Interface mutations in an antibody Fv designed against V-type ATP synthase subunit F

Target, V-type ATP synthase subunit F from Bacillota: MPKYKIAVIGDKDSILGFKTIGVDTYPVTSSEEALAVLKKLAASDCGVIFLTEELAGELEDVVNELNKRFLPAVVLIPNSKGTLGIGIDQIKKNVEKAIGADILFRKEG

Starting Fv: VH: QVQLVQSGAEVKKPGASVKVSCKAFGYTFTGFWMHWVRQAPGQGLEWVGWIRPFNGKTKYAQKFQGRVTMTRDTSISTAYMELSRLRSDDTAVYYCARWGDHLSEDDDEVWGQGTMVTVSS VL: DIQMTQSPSSVSASVGDRVTIACRASQDIKKYLNWYQQRPGKAPQLLIYAASKLASGVPSRFSGSGSGTDFTLTINSLQPEDFATYYCQQYKLLEYTFGGGTKLEIK

The two are predicted to dock like this:
Amino acid sequence: MPKYKIAVIGDKDSILGFKTIGVDTYPVTSSEEALAVLKKLAASDCGVIFLTEELAGELEDVVNELNKRFLPAVVLIPNSKGTLGIGIDQIKKNVEKAIGADILFRKEG
Amino acid sequence: QVQLVQSGAEVKKPGASVKVSCKAFGYTFTGFWMHWVRQAPGQGLEWVGWIRPFNGKTKYAQKFQGRVTMTRDTSISTAYMELSRLRSDDTAVYYCARWGDHLSEDDDEVWGQGTMVTVSS
Amino acid sequence: DIQMTQSPSSVSASVGDRVTIACRASQDIKKYLNWYQQRPGKAPQLLIYAASKLASGVPSRFSGSGSGTDFTLTINSLQPEDFATYYCQQYKLLEYTFGGGTKLEIK
């Protein structure tokens, strides 16, 4: 059964808490930096990439292109101050709604 | 050290196919995009397409859609580009390349040495 | 499809000169543009990414500017090793297009 990683890209304050729940965190300060990280993660074993909304505004075309291919799924999250208590089950549910239930958690064929 | 080593020069007749190989050394092959670029003699650079070695997904420049196939063999860290129905204007040097992202020193750009494909009757 | 138009196609200059090369995109590519240098018989090397950021090891005499559709590469105080062909490349949609190139020749 293939396992895919989950990552988050955004400003440090918005993503800090994701590290504690096993999400690979990529703090960035610009949309150009975010694009570079996004392309690197899209080449790898990453299945879901969370991206803060402010950065996504500059990257909408790339995000749309990646999402057409179903893997990785790019899911937008709000920029926020403080920790967002997002659990793995919440992330799974949101991804299943966005791209289909069985892409990330599919049994090996 | 990071290196891309391509197969040797090819001479083909119009209508044939060619398959160029690109073997990766010194890095995790499945962790990076692989690009193919060609350059006809005395001409500019032309992007042919990319492959994601991890999952085999590809995107081709529209000009090559329907004639190019990019594949890989992850067990030997090798990418392939096959171009079919060759014509004389396909004569070019074909490069594979791993393009960097400037996030770490391990992501420097690496180009293969190039493979000359000559299409002549 | 995004088309990239470079001008001029060639330029003659002397060591110490300042040279400017232009690149125009057929549609808005924001800042998603690279500049490459290619010396004869060699693979291209990245000079500038994100329109204006110098790649590692590139001398500060190279600079890039622009956004949207109009971009420039500037080389201040040309050195003998700068005589090469220069290409812009857009990368906005995970689909890549090079410009036609600008050959920089010694006068």
């Amino acid at each position: 059964m293939p396992k895919y990683k989950i990552a988050v890209i955004g400003d440090k304050d918005s993503i800090l808490g994701f590290k504690t729940i096993g999400v690979d965190t990529y703090p960035v300060t610009s949309s150009e930096e975010a694009l570079a990280v996004l392309k690197k993660l899209a080449a790898s074993d990453c299945g879901v990439i969370f991206l803060t909304e402010e950065l996504a505004g500059e990257l909408e075309d790339v995000v749309n292109e990646l999402n057409k291919r179903f893997l990785p799924a790019v899911v937008l999250i709000p920029n926020s101050k403080g920790t967002l208590g997002i659990g793995i089950d919440q992330i799974k549910k949101n991804v299943e709604k966005a791209i289909g239930a069985d892409i990330l958690f599919r049994k090996e064929g | 050290q990071v290196q891309l080593v391509q197969s040797g020069a090819e001479v083909k007749k119009p209508g044939a196919s060619v398959k160029v190989s690109c073997k990766a050394f010194g890095y995790t092959f499945t962790g990076f995009w692989m690009h193919w670029v060609r350059q006809a003699p005395g001409q500019g650079l032309e992007w042919v397409g990319w492959i994601r070695p991890f999952n085999g997904k590809t995107k081709y420049a529209q000009k090559f859609q329907g004639r190019v196939t990019m594949t890989r063999d992850t067990s030997i860290s090798t990418a392939y580009m096959e171009l079919s129905r060759l014509r004389s204007d396909d004569t070019a040097v074909y490069y594979c390349a791993r393009w960097g992202d400037h996030l770490s020193e391990d992501d420097d750009e690496v180009w293969g040495q190039g493979t000359m494909v000559t299409v002549s009757s | 499809d995004i088309q990239m138009t470079q001008s001029p196609s060639s330029v003659s200059a002397s060591v110490g000169d300042r040279v400017t090369i232009a690149c125009r995109a057929s549609q808005d590519i924001k800042k998603y543009l690279n500049w490459y240098q290619q010396r004869p018989g060699k693979a291209p090397q990245l000079l500038i990414y994100a329109a204006s950021k110098l790649a590692s090891g590139v001398p500060s005499r190279f600079s890039g500017s622009g956004s949207g559709t109009d971009f420039t590469l500037t080389i201040n105080s040309l050195q003998p090793e700068d005589f090469a062909t220069y290409y812009c490349q857009q990368y906005k949609l995970l689909e890549y297009t090079f410009g036609g190139g600008t050959k920089l020749e010694i006068k």

The site spans two helical stretches of the target, S31 to A43 and E58 to L66, and the loop residues Y4, S44, D45, R69, L71 and P72. Nonpolar side chains such as L35, L59, V62 and L66 lie among basic ones (K39, K40, R69) and acidic ones (including E32, D45, D61 and E65). Antibody residues carry the prefix H: or L: for the heavy or light chain, and target residues have none. Numbering is sequential along each chain. All structures and all changes in binding come from computation, not from measurement. Each candidate is built from the best design so far, the incumbent, and compared with it.

The first candidate, H:F54K, is inferior to the starting Fv by the score. In CDR-H2, the phenylalanine ring rests against the loop residues Y4, S44 and D45. The lysine variant yields no reliable model of the complex, so contacts cannot explain the result, and the starting Fv remains the incumbent.

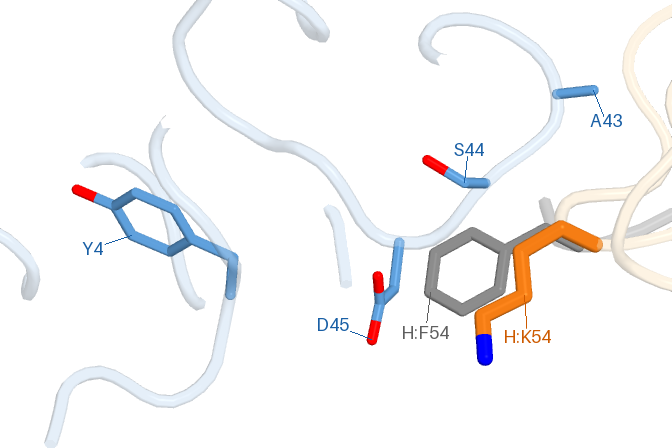
H:F54K, with the old side chain in gray, the new one in orange, and target residues Y4, A43, S44 and D45 in blue. Here and below, any dashes link polar atoms that lie close in one sampled model; the text counts only contacts that most of the models share.

H:D101Y + L:Y32F comes out far ahead in the prediction and becomes the incumbent. In CDR-H3, the aspartate lies against A36 and K40, whereas the tyrosine lies against K39 and K40, whose long aliphatic stems can suit an aromatic ring. In CDR-L1, removing the hydroxyl costs a hydrogen bond to the E58 backbone, but L:F32 keeps L35 and L59 and adds S31 and E32. Among other shifts, the L:Y91 backbone gains a hydrogen bond to K39, and H:D107 loses its salt bridge with K40. Improved packing may outweigh the lost polar contacts, though neither mutation can be credited alone.

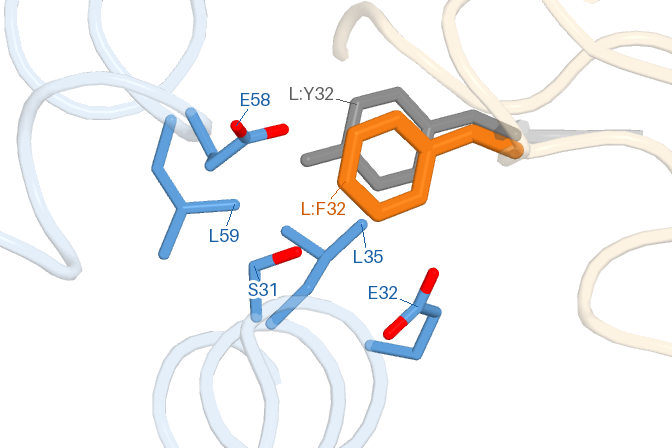
L:Y32F with target residues S31, E32, L35, E58 and L59.

H:L103Y + L:A50K is predicted to be harmful and is dropped. The CDR-H3 leucine covers A36, V37 and K40, while the larger tyrosine keeps only V37 of these, reaching Y26 and hydrogen bonding to the P27 backbone. In CDR-L2, lysine touches E32 as alanine does, without forming a salt bridge. Reduced contact with the helix may be the cost, but either mutation could be responsible.

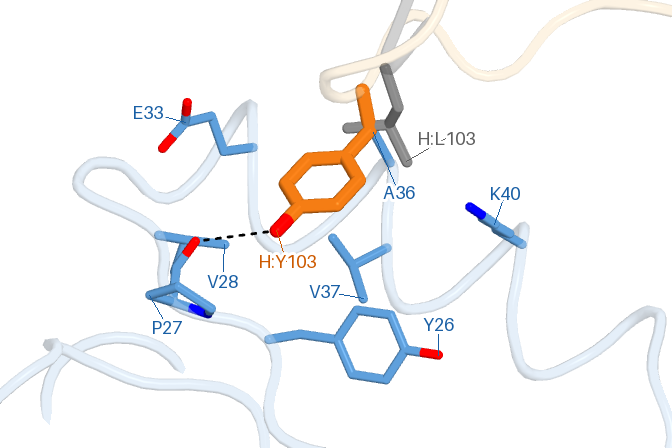
H:L103Y with target residues Y26, P27, A36, V37 and K40.

With L:L94K, the design falls far behind in the prediction, and the incumbent stands. This CDR-L3 leucine sits against V62, E65 and L66. The variant cannot be placed on the target with confidence, so its contacts are unknown. A charged group is plausibly unwelcome beside V62 and L66, even with an acidic residue nearby.

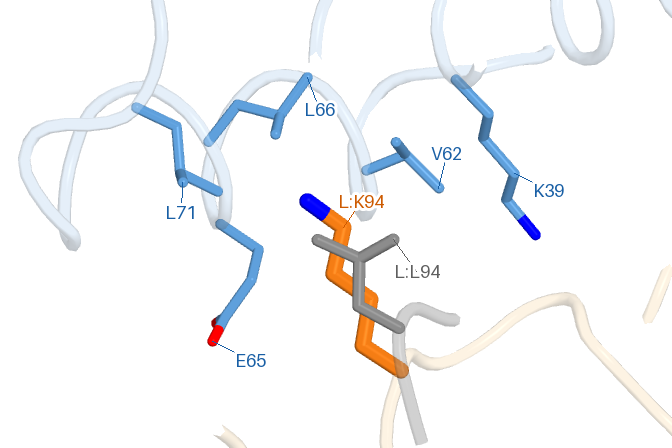
L:L94K laid onto the earlier design's pose, with target residues K39, V62, E65, L66 and L71.

L:Y91F is predicted to destabilize the complex and is not kept. Either ring at this CDR-L3 position contacts L35, but the variant lacks the hydrogen bond from its backbone to K39. Since that bond does not use the deleted hydroxyl, the effect may be indirect, perhaps through a small shift of the loop.

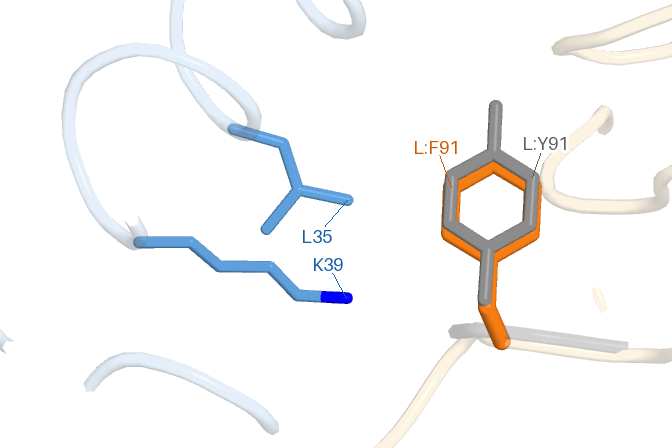
L:Y91F with target residues L35 and K39.

The candidate L:Y96V is inferior by the score, so tyrosine stays. L:Y96, also in CDR-L3, hydrogen bonds to K39, whereas valine makes no persistent contact with the target. H:L103 also loses K40, while H:F54 picks up A43. Valine presumably lacks both the reach and the polar group needed to engage the lysine.

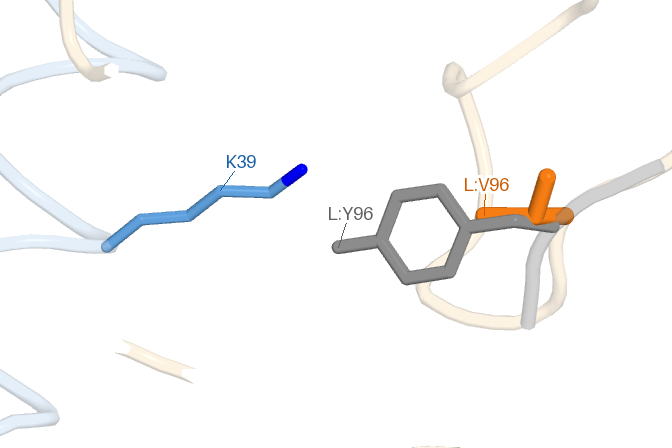
L:Y96V with target residue K39.

H:Y101V comes out behind in the prediction and is set aside. Valine touches A36 and K40, as the starting aspartate does, and gives up the tyrosine's contact with K39. New contacts from H:R52 to A42, A43 and S44 apparently do not compensate. A short, branched side chain may be too small to cover both lysines.

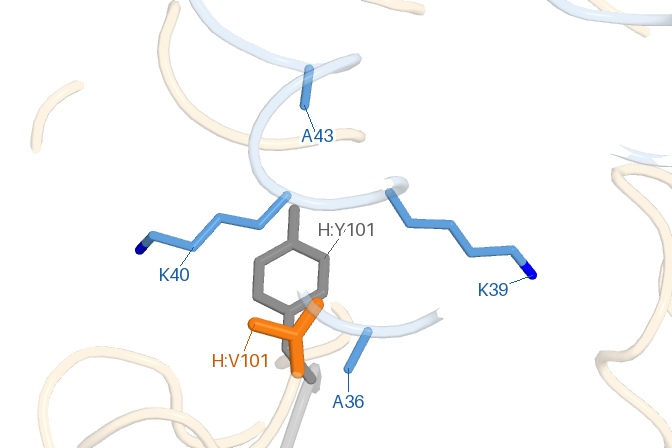
H:Y101V with target residues A36, K39, K40 and A43.

L:L93T is predicted to be advantageous and is carried forward. Both side chains rest against D61 from CDR-L3. Elsewhere H:K59 gains packing against E65, while the backbones of H:T58 and L:Y91 lose their hydrogen bonds to R69 and K39, respectively. These contacts do not clearly explain the gain, although a small polar residue may be a better neighbor for an aspartate than leucine is.

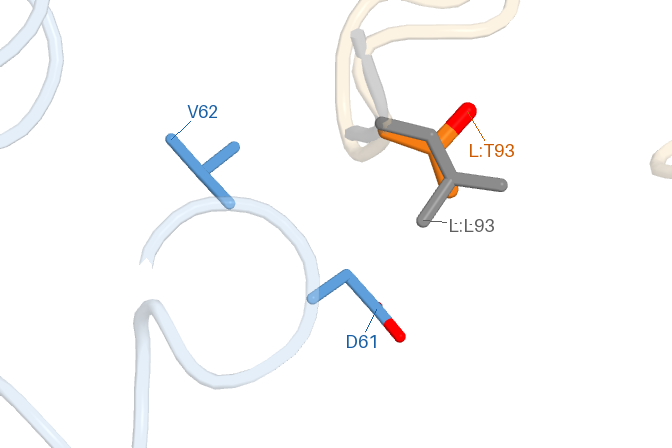
L:L93T with target residues D61 and V62.

H:Y101L is predicted to be tolerated, roughly matching the incumbent without replacing it. Leucine preserves the tyrosine's contacts with K39 and K40 and adds A36. Read alongside the valine result, this suggests that the position benefits from enough nonpolar length to reach K39 and does not require an aromatic ring.

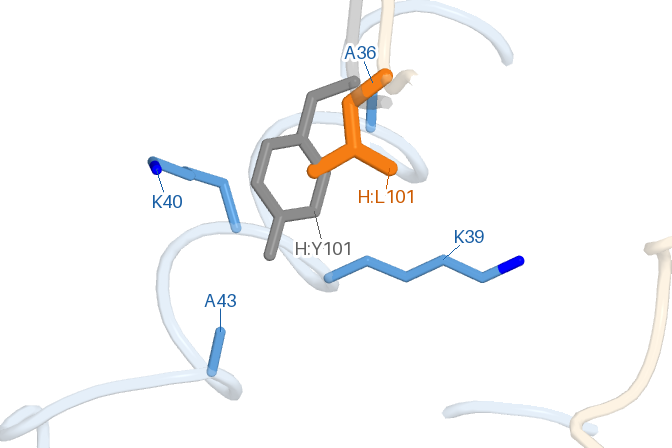
H:Y101L with target residues A36, K39, K40 and A43.

H:N55W leaves the prediction essentially unchanged and is not adopted. The CDR-H2 asparagine only grazes L71. Tryptophan spreads over Y4, D45 and L71 and hydrogen bonds to the S44 backbone, while H:W33 gains packing against K39. The contacts do not reveal why this larger footprint brings no benefit.

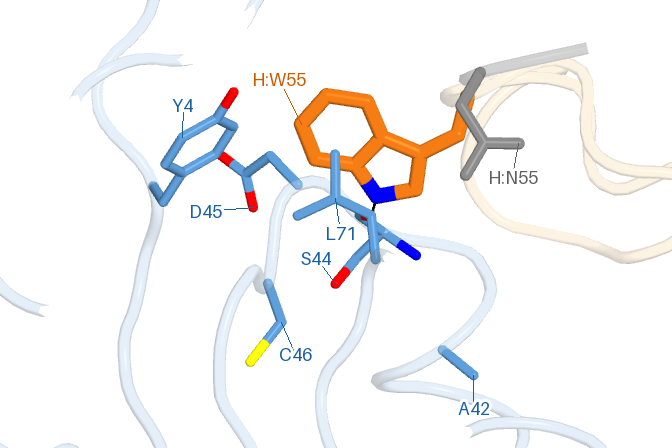
H:N55W with target residues Y4, S44, D45 and L71.

H:F54N is level with the incumbent by the score, and phenylalanine is retained. In place of ring packing against Y4, S44 and D45, asparagine hydrogen bonds to the backbones of A42 and S44 and touches A43. H:W33 meanwhile trades packing against A43 for K39. Polar contacts with the main chain seem able to substitute for the ring.

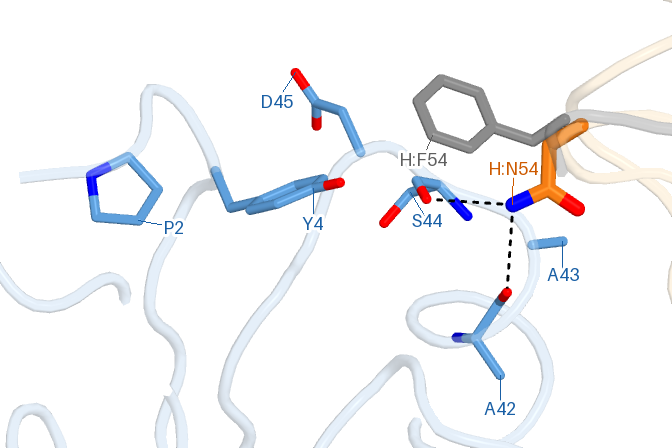
H:F54N with target residues Y4, A42, A43, S44 and D45.

H:K57D is predicted to stabilize the complex, giving a new incumbent. The CDR-H2 lysine hardly meets R69, which carries the same charge, whereas aspartate settles against it and forms a salt bridge. H:W50 now contacts R69 too, and the backbone hydrogen bonds from H:T58 to R69 and from L:Y91 to K39 return. The charge reversal probably turns an unfavorable pairing into an anchor for this edge of the interface.

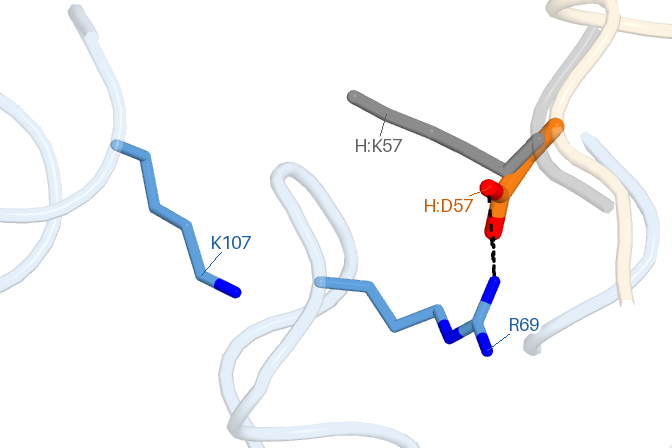
H:K57D with target residues R69 and K107.

The mutation H:F54R is predicted to be harmless but no improvement, so the incumbent holds. Arginine keeps S44 and D45, loses Y4 and forms no salt bridge with D45. H:W33 loses A42 and A43, and L:Y91 its bond to K39. Because arginine is accepted here, positive charge alone is unlikely to explain the result for H:F54K, although that candidate has an earlier background.

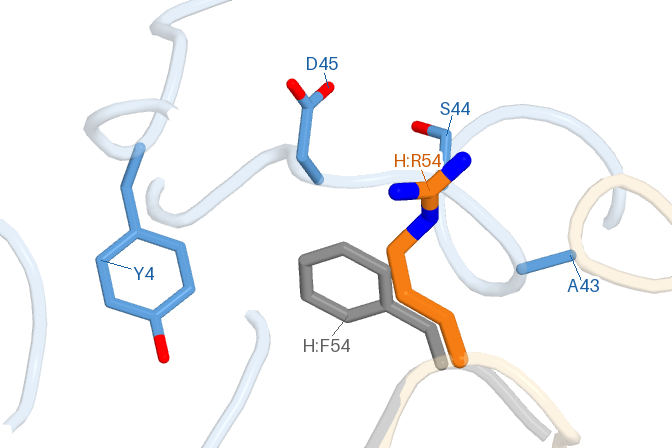
H:F54R with target residues Y4, A43, S44 and D45.

H:T30H + H:F54M comes out about even in the prediction, and neither mutation is kept. In CDR-H1, threonine skims A43 and S44, and histidine only A43. Methionine retains the phenylalanine's contacts with S44 and D45 but not Y4, while H:W33 loses A42 and L:Y91 its bond to K39. Contact with Y4 again appears dispensable.

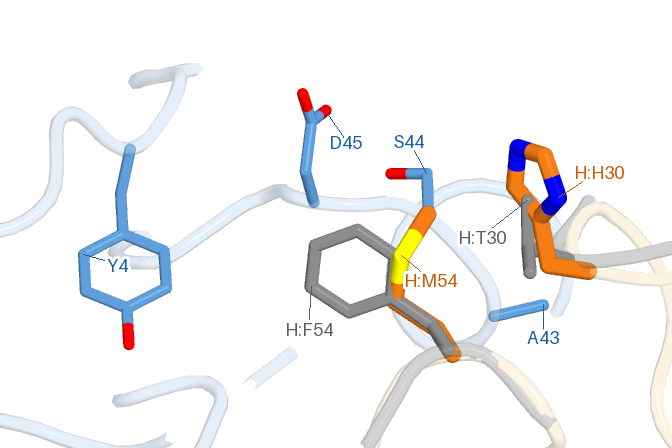
H:T30H + H:F54M with target residues Y4, A43, S44 and D45.

L:K92L + L:L94I is predicted to be damaging and is discarded. In CDR-L3, L:K92 forms a salt bridge with D61, whereas leucine there only brushes L35, E58, D61 and V62. L:I94 keeps E65 and L66 but loses V62. H:W99 and L:T93 gain contacts with K39, while H:D57 and H:K59 lose packing against R69 and E65, respectively. The missing charge pair and the altered branching are both plausible causes, and this candidate does not separate them.

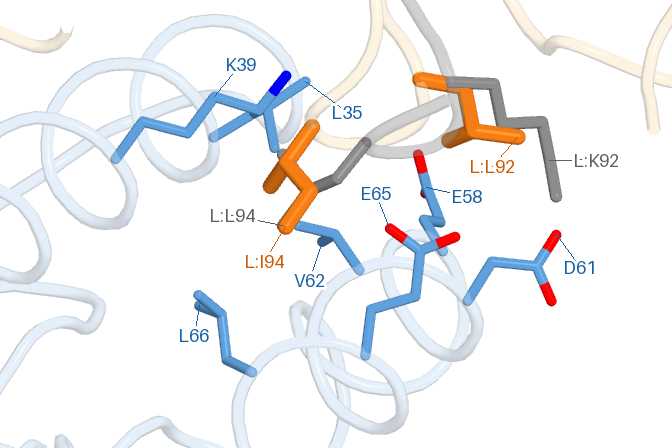
L:K92L + L:L94I with target residues L35, E58, D61, V62, E65 and L66.

For H:M34I + H:Y101F, the predicted effect is neutral, and the incumbent is unchanged. Neither side chain at the CDR-H1 position engages the target steadily. Phenylalanine lies against K39 and K40 just as tyrosine does, though H:W33 loses L66. The hydroxyl of H:Y101 therefore seems to contribute little.

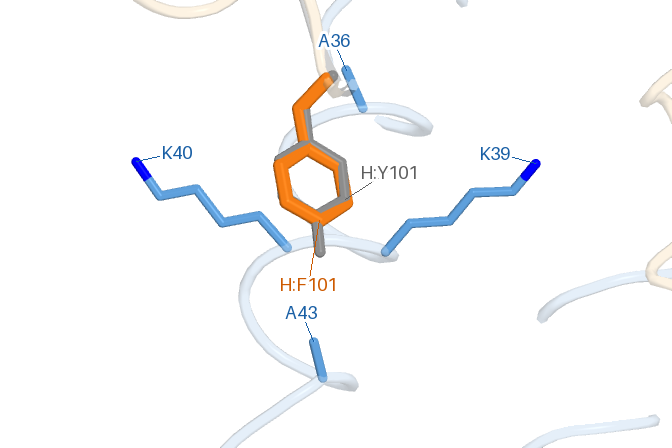
H:Y101F with target residues A36, K39, K40 and A43.

H:F32W is neither superior nor inferior by the score and is not taken up. Both rings make only glancing contact with A43 from CDR-H1, and elsewhere L:L94 gains contact with K39. The position is probably too peripheral for extra bulk to matter.

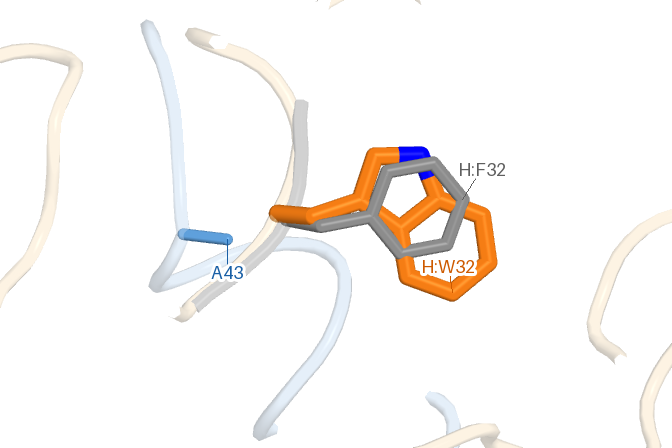
H:F32W with target residue A43.

H:F54D + H:Y101W is predicted to be severely damaging, leaving the incumbent in place. Aspartate gives up the packing against Y4, S44 and D45 and scarcely reaches A43 and S44. Tryptophan keeps K39 and K40 and adds A36 and A43. H:W33 loses its hydrogen bond to the K39 backbone, while H:R52 gains one to the S44 backbone. Repulsion between H:D54 and D45, or crowding by the tryptophan, could account for the result, but neither mutation is tested alone.

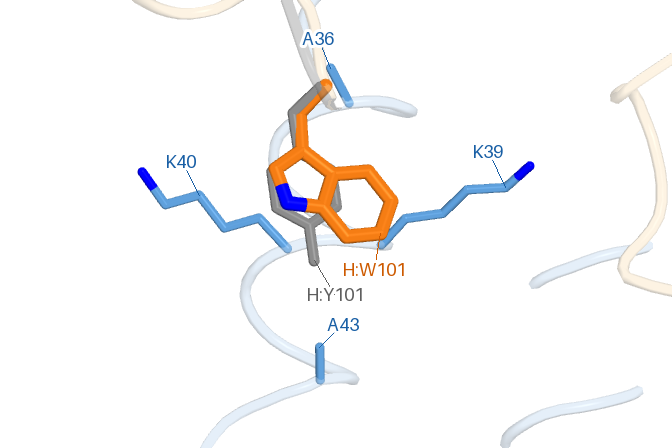
H:Y101W with target residues A36, K39, K40 and A43.

The best design overall carries H:K57D + H:D101Y + L:Y32F + L:L93T. It comes out far ahead of the starting Fv in the prediction, and its interface is modelled with confidence.

Final Fv: VH: QVQLVQSGAEVKKPGASVKVSCKAFGYTFTGFWMHWVRQAPGQGLEWVGWIRPFNGDTKYAQKFQGRVTMTRDTSISTAYMELSRLRSDDTAVYYCARWGYHLSEDDDEVWGQGTMVTVSS VL: DIQMTQSPSSVSASVGDRVTIACRASQDIKKFLNWYQQRPGKAPQLLIYAASKLASGVPSRFSGSGSGTDFTLTINSLQPEDFATYYCQQYKTLEYTFGGGTKLEIK

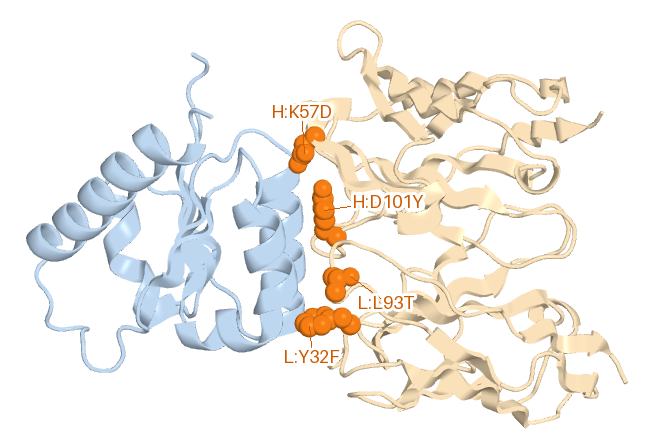
The final complex, with the target in pale blue, the Fv in pale orange and the side chains that differ from the start as orange spheres.

Against this target, the predictions favor nonpolar packing along the helices, supported by specific polar contacts. K39 is central, with hydrogen bonds from L:Y96 and the L:Y91 backbone, and from H:W33 to its own backbone. Both light-chain tyrosines are preferred to the replacements tried. At H:101, tyrosine, leucine or phenylalanine can cover K39 and K40. Leucines at H:103 and L:94 suit the patches around V37 and V62, and L:F32, tested only together with H:Y101, covers L35 and L59. The favored design also pairs opposite charges, H:D57 with R69, L:K92 with D61 and H:K59 with E65, and places a small polar residue at L:93.

The predictions disfavor lysine at L:94, H:54 or H:57, valine at H:101 or L:96, and phenylalanine at L:91. They also weigh against H:L103Y + L:A50K, L:K92L + L:L94I and especially H:F54D + H:Y101W. H:54 otherwise accepts asparagine, arginine or methionine, and larger side chains at H:30, H:32 and H:55 bring no predicted gain, even where they add contacts.